# Fitting a nanobody to an aminoglycoside phosphotransferase

How does a binder grip a surface where charged groups surround a few hydrophobic ones? This site, on an aminoglycoside phosphotransferase from Pseudomonadota, combines a helix rich in acidic residues with neighbouring loops and strands. Any polar group that the binder covers gives up water and needs a partner in return.

Target sequence: MAEWPRGWWPIENLDHRRAFREELEAEVGAGHLLKGMALDAIARRDGSDDYLFAAEDGRVAEVRLTFGNHPERPPWPEAVLYESLEAWRRSRRGDMQN

Starting nanobody: QVQLQESGGGLVQAGGSLRLSCAASGSTLIPIITGWYRQAPGKQRELLASILRSGRIYYADSVKDRFTISRDNAKNTVYLQINSLKPEDTAVYYCNSLYLRRGLGSSEYWGQGTQVTVSS

Folding the sequences together gives this model.
Amino acid sequence: MAEWPRGWWPIENLDHRRAFREELEAEVGAGHLLKGMALDAIARRDGSDDYLFAAEDGRVAEVRLTFGNHPERPPWPEAVLYESLEAWRRSRRGDMQN
Amino acid sequence: QVQLQESGGGLVQAGGSLRLSCAASGSTLIPIITGWYRQAPGKQRELLASILRSGRIYYADSVKDRFTISRDNAKNTVYLQINSLKPEDTAVYYCNSLYLRRGLGSSEYWGQGTQVTVSS
């Protein structure tokens, strides 16, 4: 069984992880679901602006970045927070072939 | 299709300086990030410096006092000034750029590398 859902790839270049983390931090404004969370970019969805971020506490967030490099008004960047990487993986089973 | 070409390497005596260039062709976009790396024989490739589209800059501790990264957007070129060179800096130097394709994800490109050789 693949570690990542179909269409998702790990971000292995640490410099690239930093760039995506900084972009997320730039977009997250007051009142956003992710405000105040320390997150690291761990995976990307091929062919999209979707990224997976991980917190040290085990939660993960699937985020659609705008790449505006400025604060967005909530709910942008659109994000879904999962209690764990495994919970996120379960949400992805069987829907990767649309 | 983006292509990256490094230039400016060569043979230099210890204490000397070189200016490396990473010229991009095939796109007029500014990449999300461009990084300079090097790889010496028998060693792993290491990140030296990078510059984000925003202009924010990172340096590895090993080179921060001697190397300076800069960008000329009109020429689609990122530079690495490498000063006070030591024989230990002998390596192939590579640039890497990550481009955004809106709605289509990101694409990573590497250059072919330029050799820097520092004689004692």

All structures and effects on binding here come from computer prediction, not laboratory measurement. Numbering runs sequentially along each chain rather than following an antibody scheme. Each mutant is built from, and compared with, the reference: the best design so far, initially the starting nanobody.

## The CDR3 loop and its neighbours

Problem: What does G105L, in the binder's CDR3, do?

Solution: This mutant is a far better predicted binder and becomes the reference. Gly105 forms a backbone hydrogen bond with target Ser48, whereas Leu105 has no lasting contact, and the nanobody shifts. Binder Ile33 moves from target Asp15 and Ala19 to His16, Tyr37 replaces Ser50 as the hydrogen-bond partner of target Asp15, and Leu52 reaches target Glu23. Leucine restricts the backbone more than glycine, so it may act indirectly by favoring this new seating.

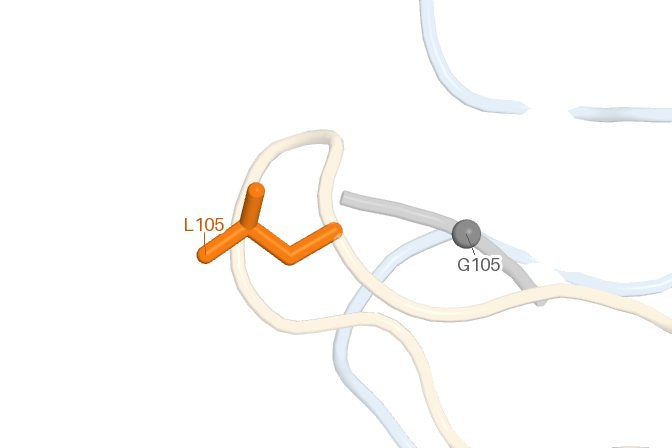
G105L, with the old binder overlaid on the new pose and no target residue near enough to draw; close-ups show old side chains in gray, new ones in orange and target residues in blue. Only one of the repeated predictions is pictured each time, with dashes for its possible hydrogen bonds; only those that persist from model to model count as bonds in the text.

Problem: How does I33L in CDR1 fare alongside L100P and G103R in CDR3?

Solution: The calculation disfavors the combination. Leu33 keeps target His16 and adds Ala19, but Pro100 gives up leucine's contact with target Ser48 and only grazes Arg44 and Asp46. Arg103 loses glycine's faint contact with Asp46. Proline may distort the loop, although no single change can be blamed.

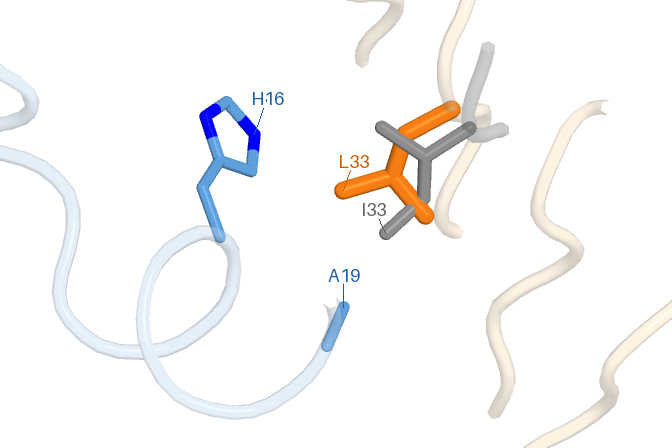
I33L beside target His16 and Ala19.

## CDR2 and the surrounding loops

Problem: What happens with S54E in CDR2?

Solution: It scores below the reference. Ser54 hydrogen-bonds to target Glu23 and rests against Phe67, while glutamate keeps only the Phe67 contact. Binder Leu52 also loses its hold on the helix. A hydrogen-bond donor has become a negative charge near Glu23, which plausibly repels it.

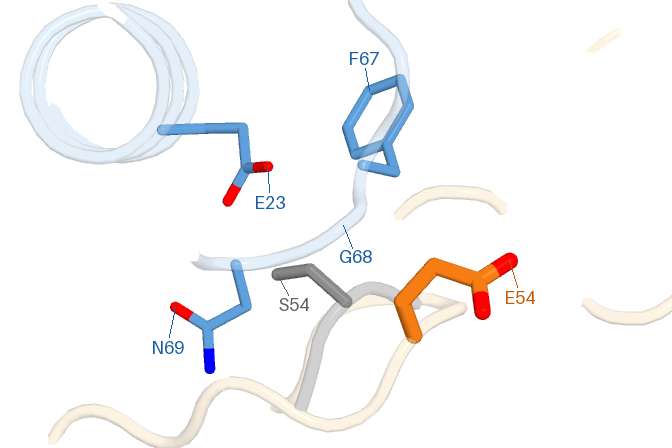
S54E among target Glu23, Phe67, Gly68 and Asn69.

Problem: What comes of I33T, Y58R and S106T, one change in each CDR?

Solution: The result is a far poorer predicted binder. Thr33 trades target His16 for Ala19 and a hydrogen bond to Asp15. Arg58, like the tyrosine before it, lies against target Arg18, but now brings two positive charges together. Position 106 makes no stable contact either way. Repulsion is a reasonable suspect, though this mutant cannot isolate it.

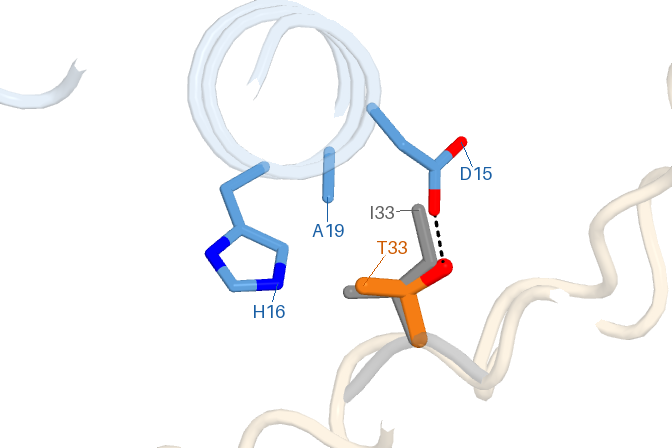
I33T near target Asp15, His16 and Ala19, with the old binder overlaid on the new pose.

Problem: And T34E, R53K and G103R, again spanning all three CDRs?

Solution: This mutant falls far below the reference. Binder Arg53 forms a salt bridge with target Asp49 and leans on Phe67, and here Lys53 does neither. Glu34, like Thr34, has no persistent target partner, nor does Arg103. The lost contacts may matter, but which change causes their loss is unclear.

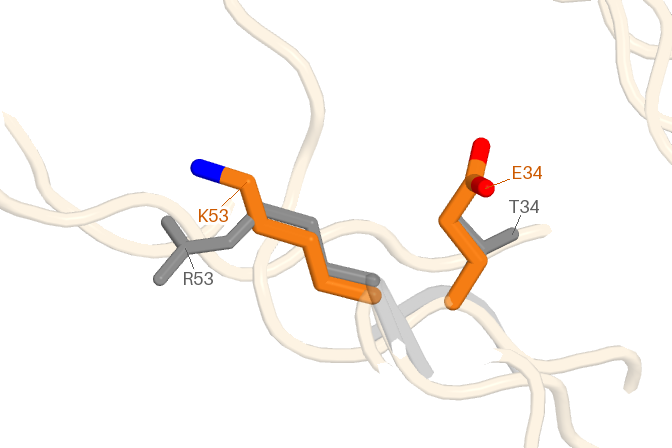
R53K and T34E, with the old binder overlaid on the new pose and no target residue in drawing range.

Problem: What does R53K do alone?

Solution: It scores level with the reference. Lysine preserves both the salt bridge to target Asp49 and the contact with Phe67, offering a positive tip on a hydrocarbon stem as arginine does. The previous loss therefore seems to require at least one of the accompanying changes.

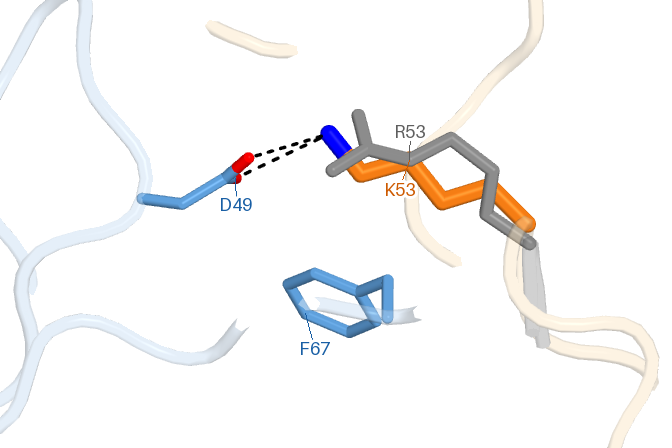
R53K beside target Asp49 and Phe67.

Problem: How does S54D, in CDR2, compare?

Solution: The calculation strongly disfavors it. No reliable pose emerges, so nothing can be said about what replaces serine's contacts with target Glu23 and Phe67. Both acidic replacements fare poorly, consistent with repulsion from Glu23.

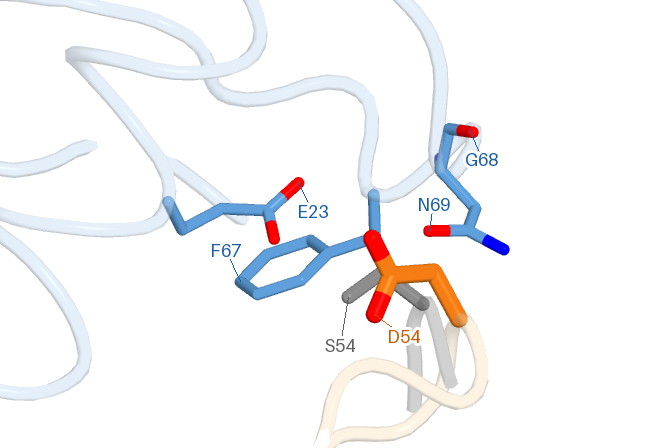
S54D overlaid on the reference pose, near target Glu23, Phe67, Gly68 and Asn69.

## The edges of the interface

Problem: What is the effect of G103K in CDR3?

Solution: Predicted binding is essentially unchanged. Gly103 only brushes target Asp46, and lysine finds no regular partner. Even near an acidic loop, an added positive charge need not form a salt bridge.

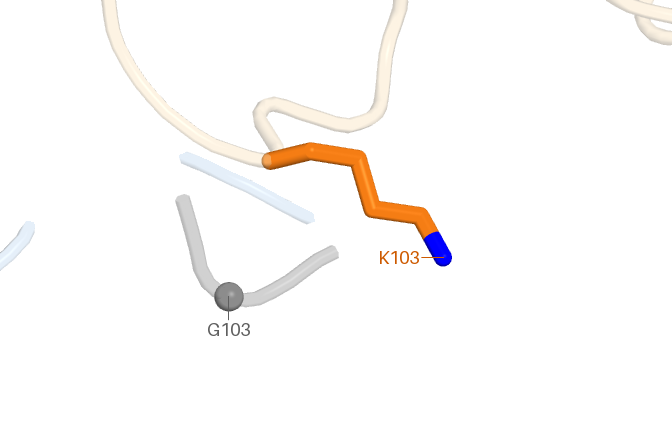
G103K, with the old binder overlaid on the new pose and no target residue close enough to show.

Problem: What follows from Y58F in CDR2?

Solution: The calculation has no preference. Either ring lies against target Arg18, so the tyrosine hydroxyl appears dispensable. Both this mutant and the last lose the salt bridge from binder Arg101 to target Asp46, suggesting that it too is optional.

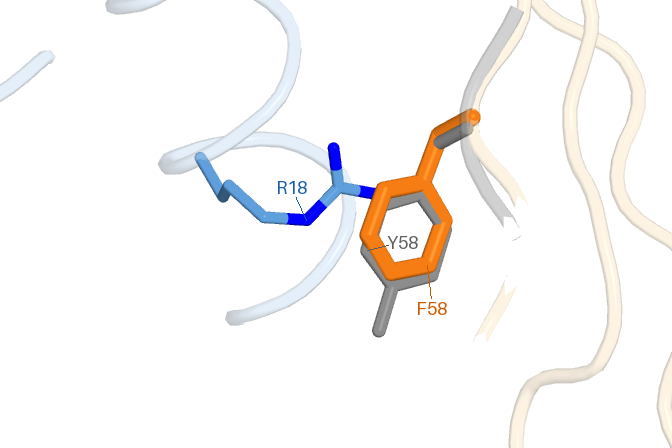
Y58F beside target Arg18.

## CDR2 between the helix and the loops

Problem: How does R53I fare?

Solution: It is a poorer predicted binder. Isoleucine still touches target Phe67 but cannot pair with Asp49. Hydrophobic contact apparently supplies only part of what this position contributes.

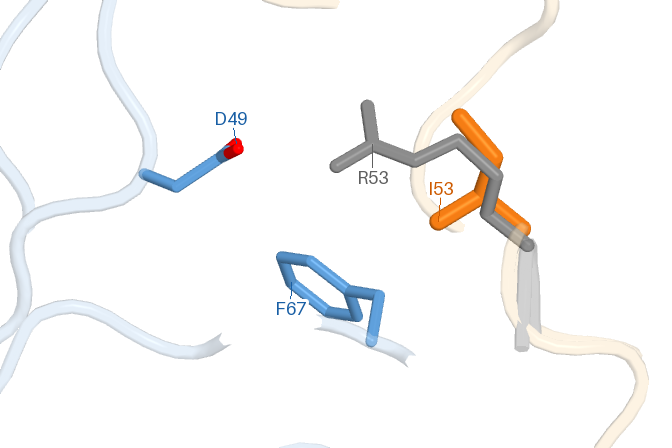
R53I near target Asp49 and Phe67.

Problem: And R53G, at the same position?

Solution: It scores far below the reference. Glycine loses both target Asp49 and Phe67, and a new contact from binder Leu52 to Phe67 does not compensate. The series suggests two contributions: lysine keeps charge and packing, isoleucine keeps packing alone, and glycine keeps neither.

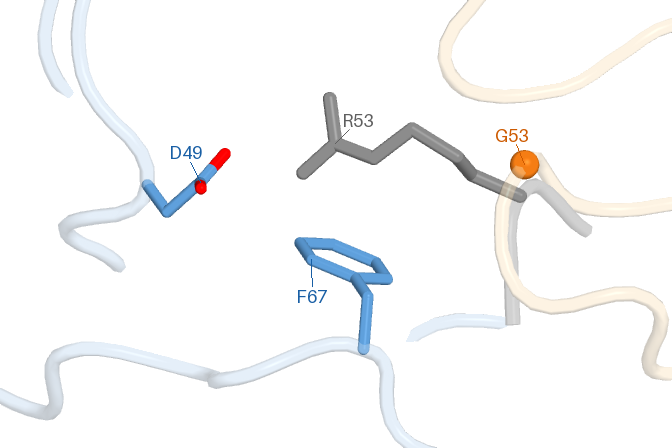
R53G near target Asp49 and Phe67.

Problem: What does the neighbouring change L52W do?

Solution: This mutant is heavily disfavored by the calculation. Leu52 sits against target Ala19 and Glu23 on the helix, whereas tryptophan yields no trustworthy pose. Its large ring may not fit, though that remains an inference.

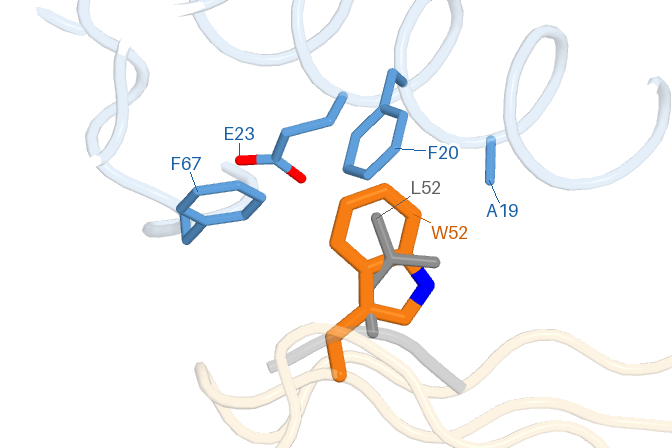
L52W with target Ala19, Phe20, Glu23 and Phe67.

## Along the helix

Problem: What results from Y58M in CDR2 with L98V and L104F in CDR3?

Solution: Together they give a much poorer predicted binder. Binder Leu98 nestles against target His16, Phe20 and Arg44, but the shorter valine loses Phe20 and scarcely reaches the others. Met58 leaves target Arg18 for Ala19 and Glu22. Position 104 stays without a firm contact. Looser packing at 98 is a plausible but untested cause.

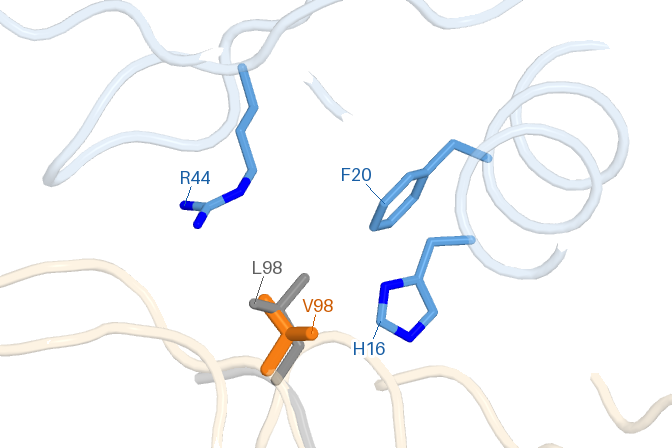
L98V among target His16, Phe20 and Arg44.

Problem: How do I33G in CDR1 and G103A and E108K in CDR3 fare together?

Solution: They score far below the reference, with no dependable pose. The changes remove the isoleucine that touches target His16, reverse the charge of the glutamate that hydrogen-bonds to target Asn13, and add a methyl group at 103. Their separate effects are unknown.

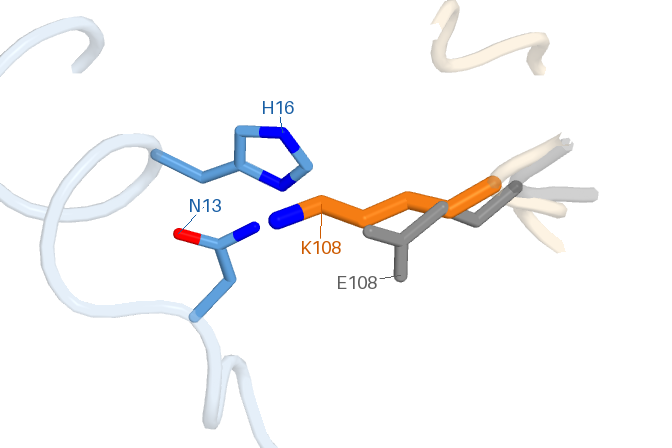
E108K overlaid on the reference pose, near target Asn13 and His16.

Problem: What happens when R53K and Y58H in CDR2 join S106G in CDR3?

Solution: The calculation favors this mutant, and all three changes enter the reference. Lys53 retains target Asp49 and Phe67, His58 retains Arg18, and Gly106, like serine, has no settled contact. The backbone of binder Tyr99 gains a hydrogen bond to target Arg44. Glycine may let CDR3 adjust, but although R53K alone is neutral, the gain cannot be assigned to either other change.

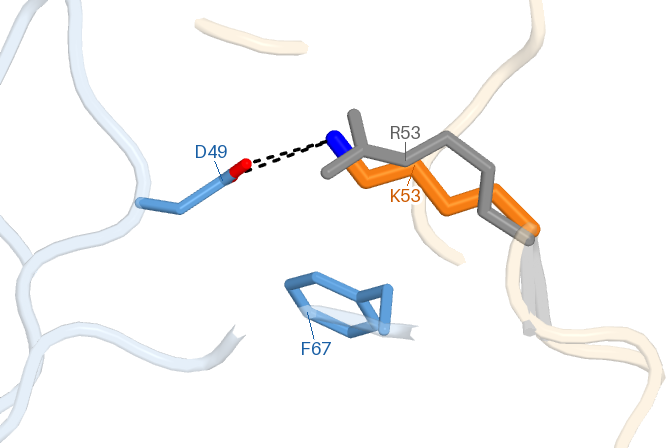
R53K with target Asp49 and Phe67.

Problem: What does I33F in CDR1 do?

Solution: It scores about the same as the reference and is not carried forward. Ile33 now touches target His16 and Phe20, while phenylalanine touches Asp15, His16 and Ala19. CDR3 also gains contacts with target Asp46 and Trp9, yet these bring no clear predicted advantage.

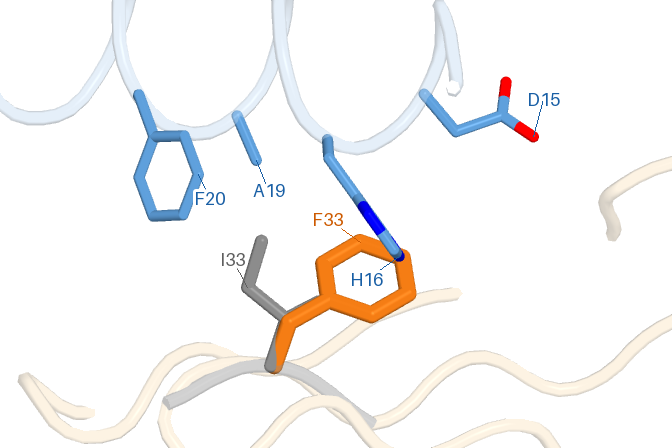
I33F among target Asp15, His16, Ala19 and Phe20.

## The whole interface

The best design carries R53K, Y58H, G105L and S106G. It is a far better predicted binder than the starting nanobody, and its interface is modelled with confidence.

Final nanobody: QVQLQESGGGLVQAGGSLRLSCAASGSTLIPIITGWYRQAPGKQRELLASILKSGRIHYADSVKDRFTISRDNAKNTVYLQINSLKPEDTAVYYCNSLYLRRGLLGSEYWGQGTQVTVSS

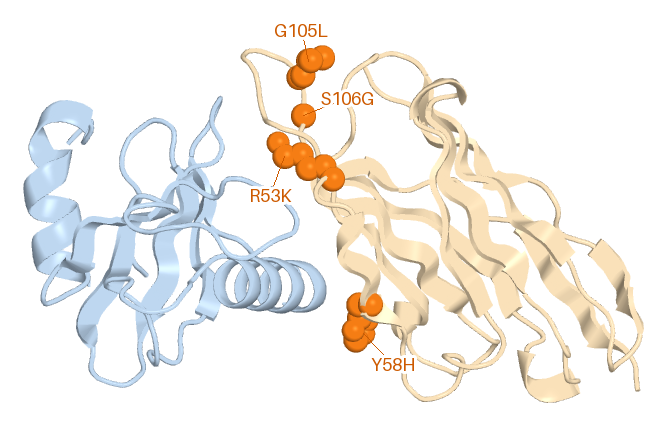
The final complex, with the target pale blue, the binder pale orange and side chains that differ from the start as orange spheres.

The predictions favor a hydrophobic centre with matched polar partners around it. Binder Ile32, Ile33 and Leu98 cover target Phe20, with the latter two also meeting His16, while Leu52 lies against Ala19 and Glu23. Position 53 suits lysine or arginine, which reach both target Asp49 and Phe67. Position 54 suits serine, a small donor to target Glu23, and position 58 suits a ring against target Arg18. Binder Tyr37, Asn96 and Glu108 add hydrogen bonds to target Asp15, His16 and Asn13 respectively. Leucine at 105 is favored over glycine, apparently through its effect on the pose.

The calculations argue against acidic residues at 54, tryptophan at 52 and loss of the positive side chain at 53. More tentatively, since the evidence comes from combined changes, they discourage shortening Leu98, placing proline at 100 or setting a positive charge against target Arg18.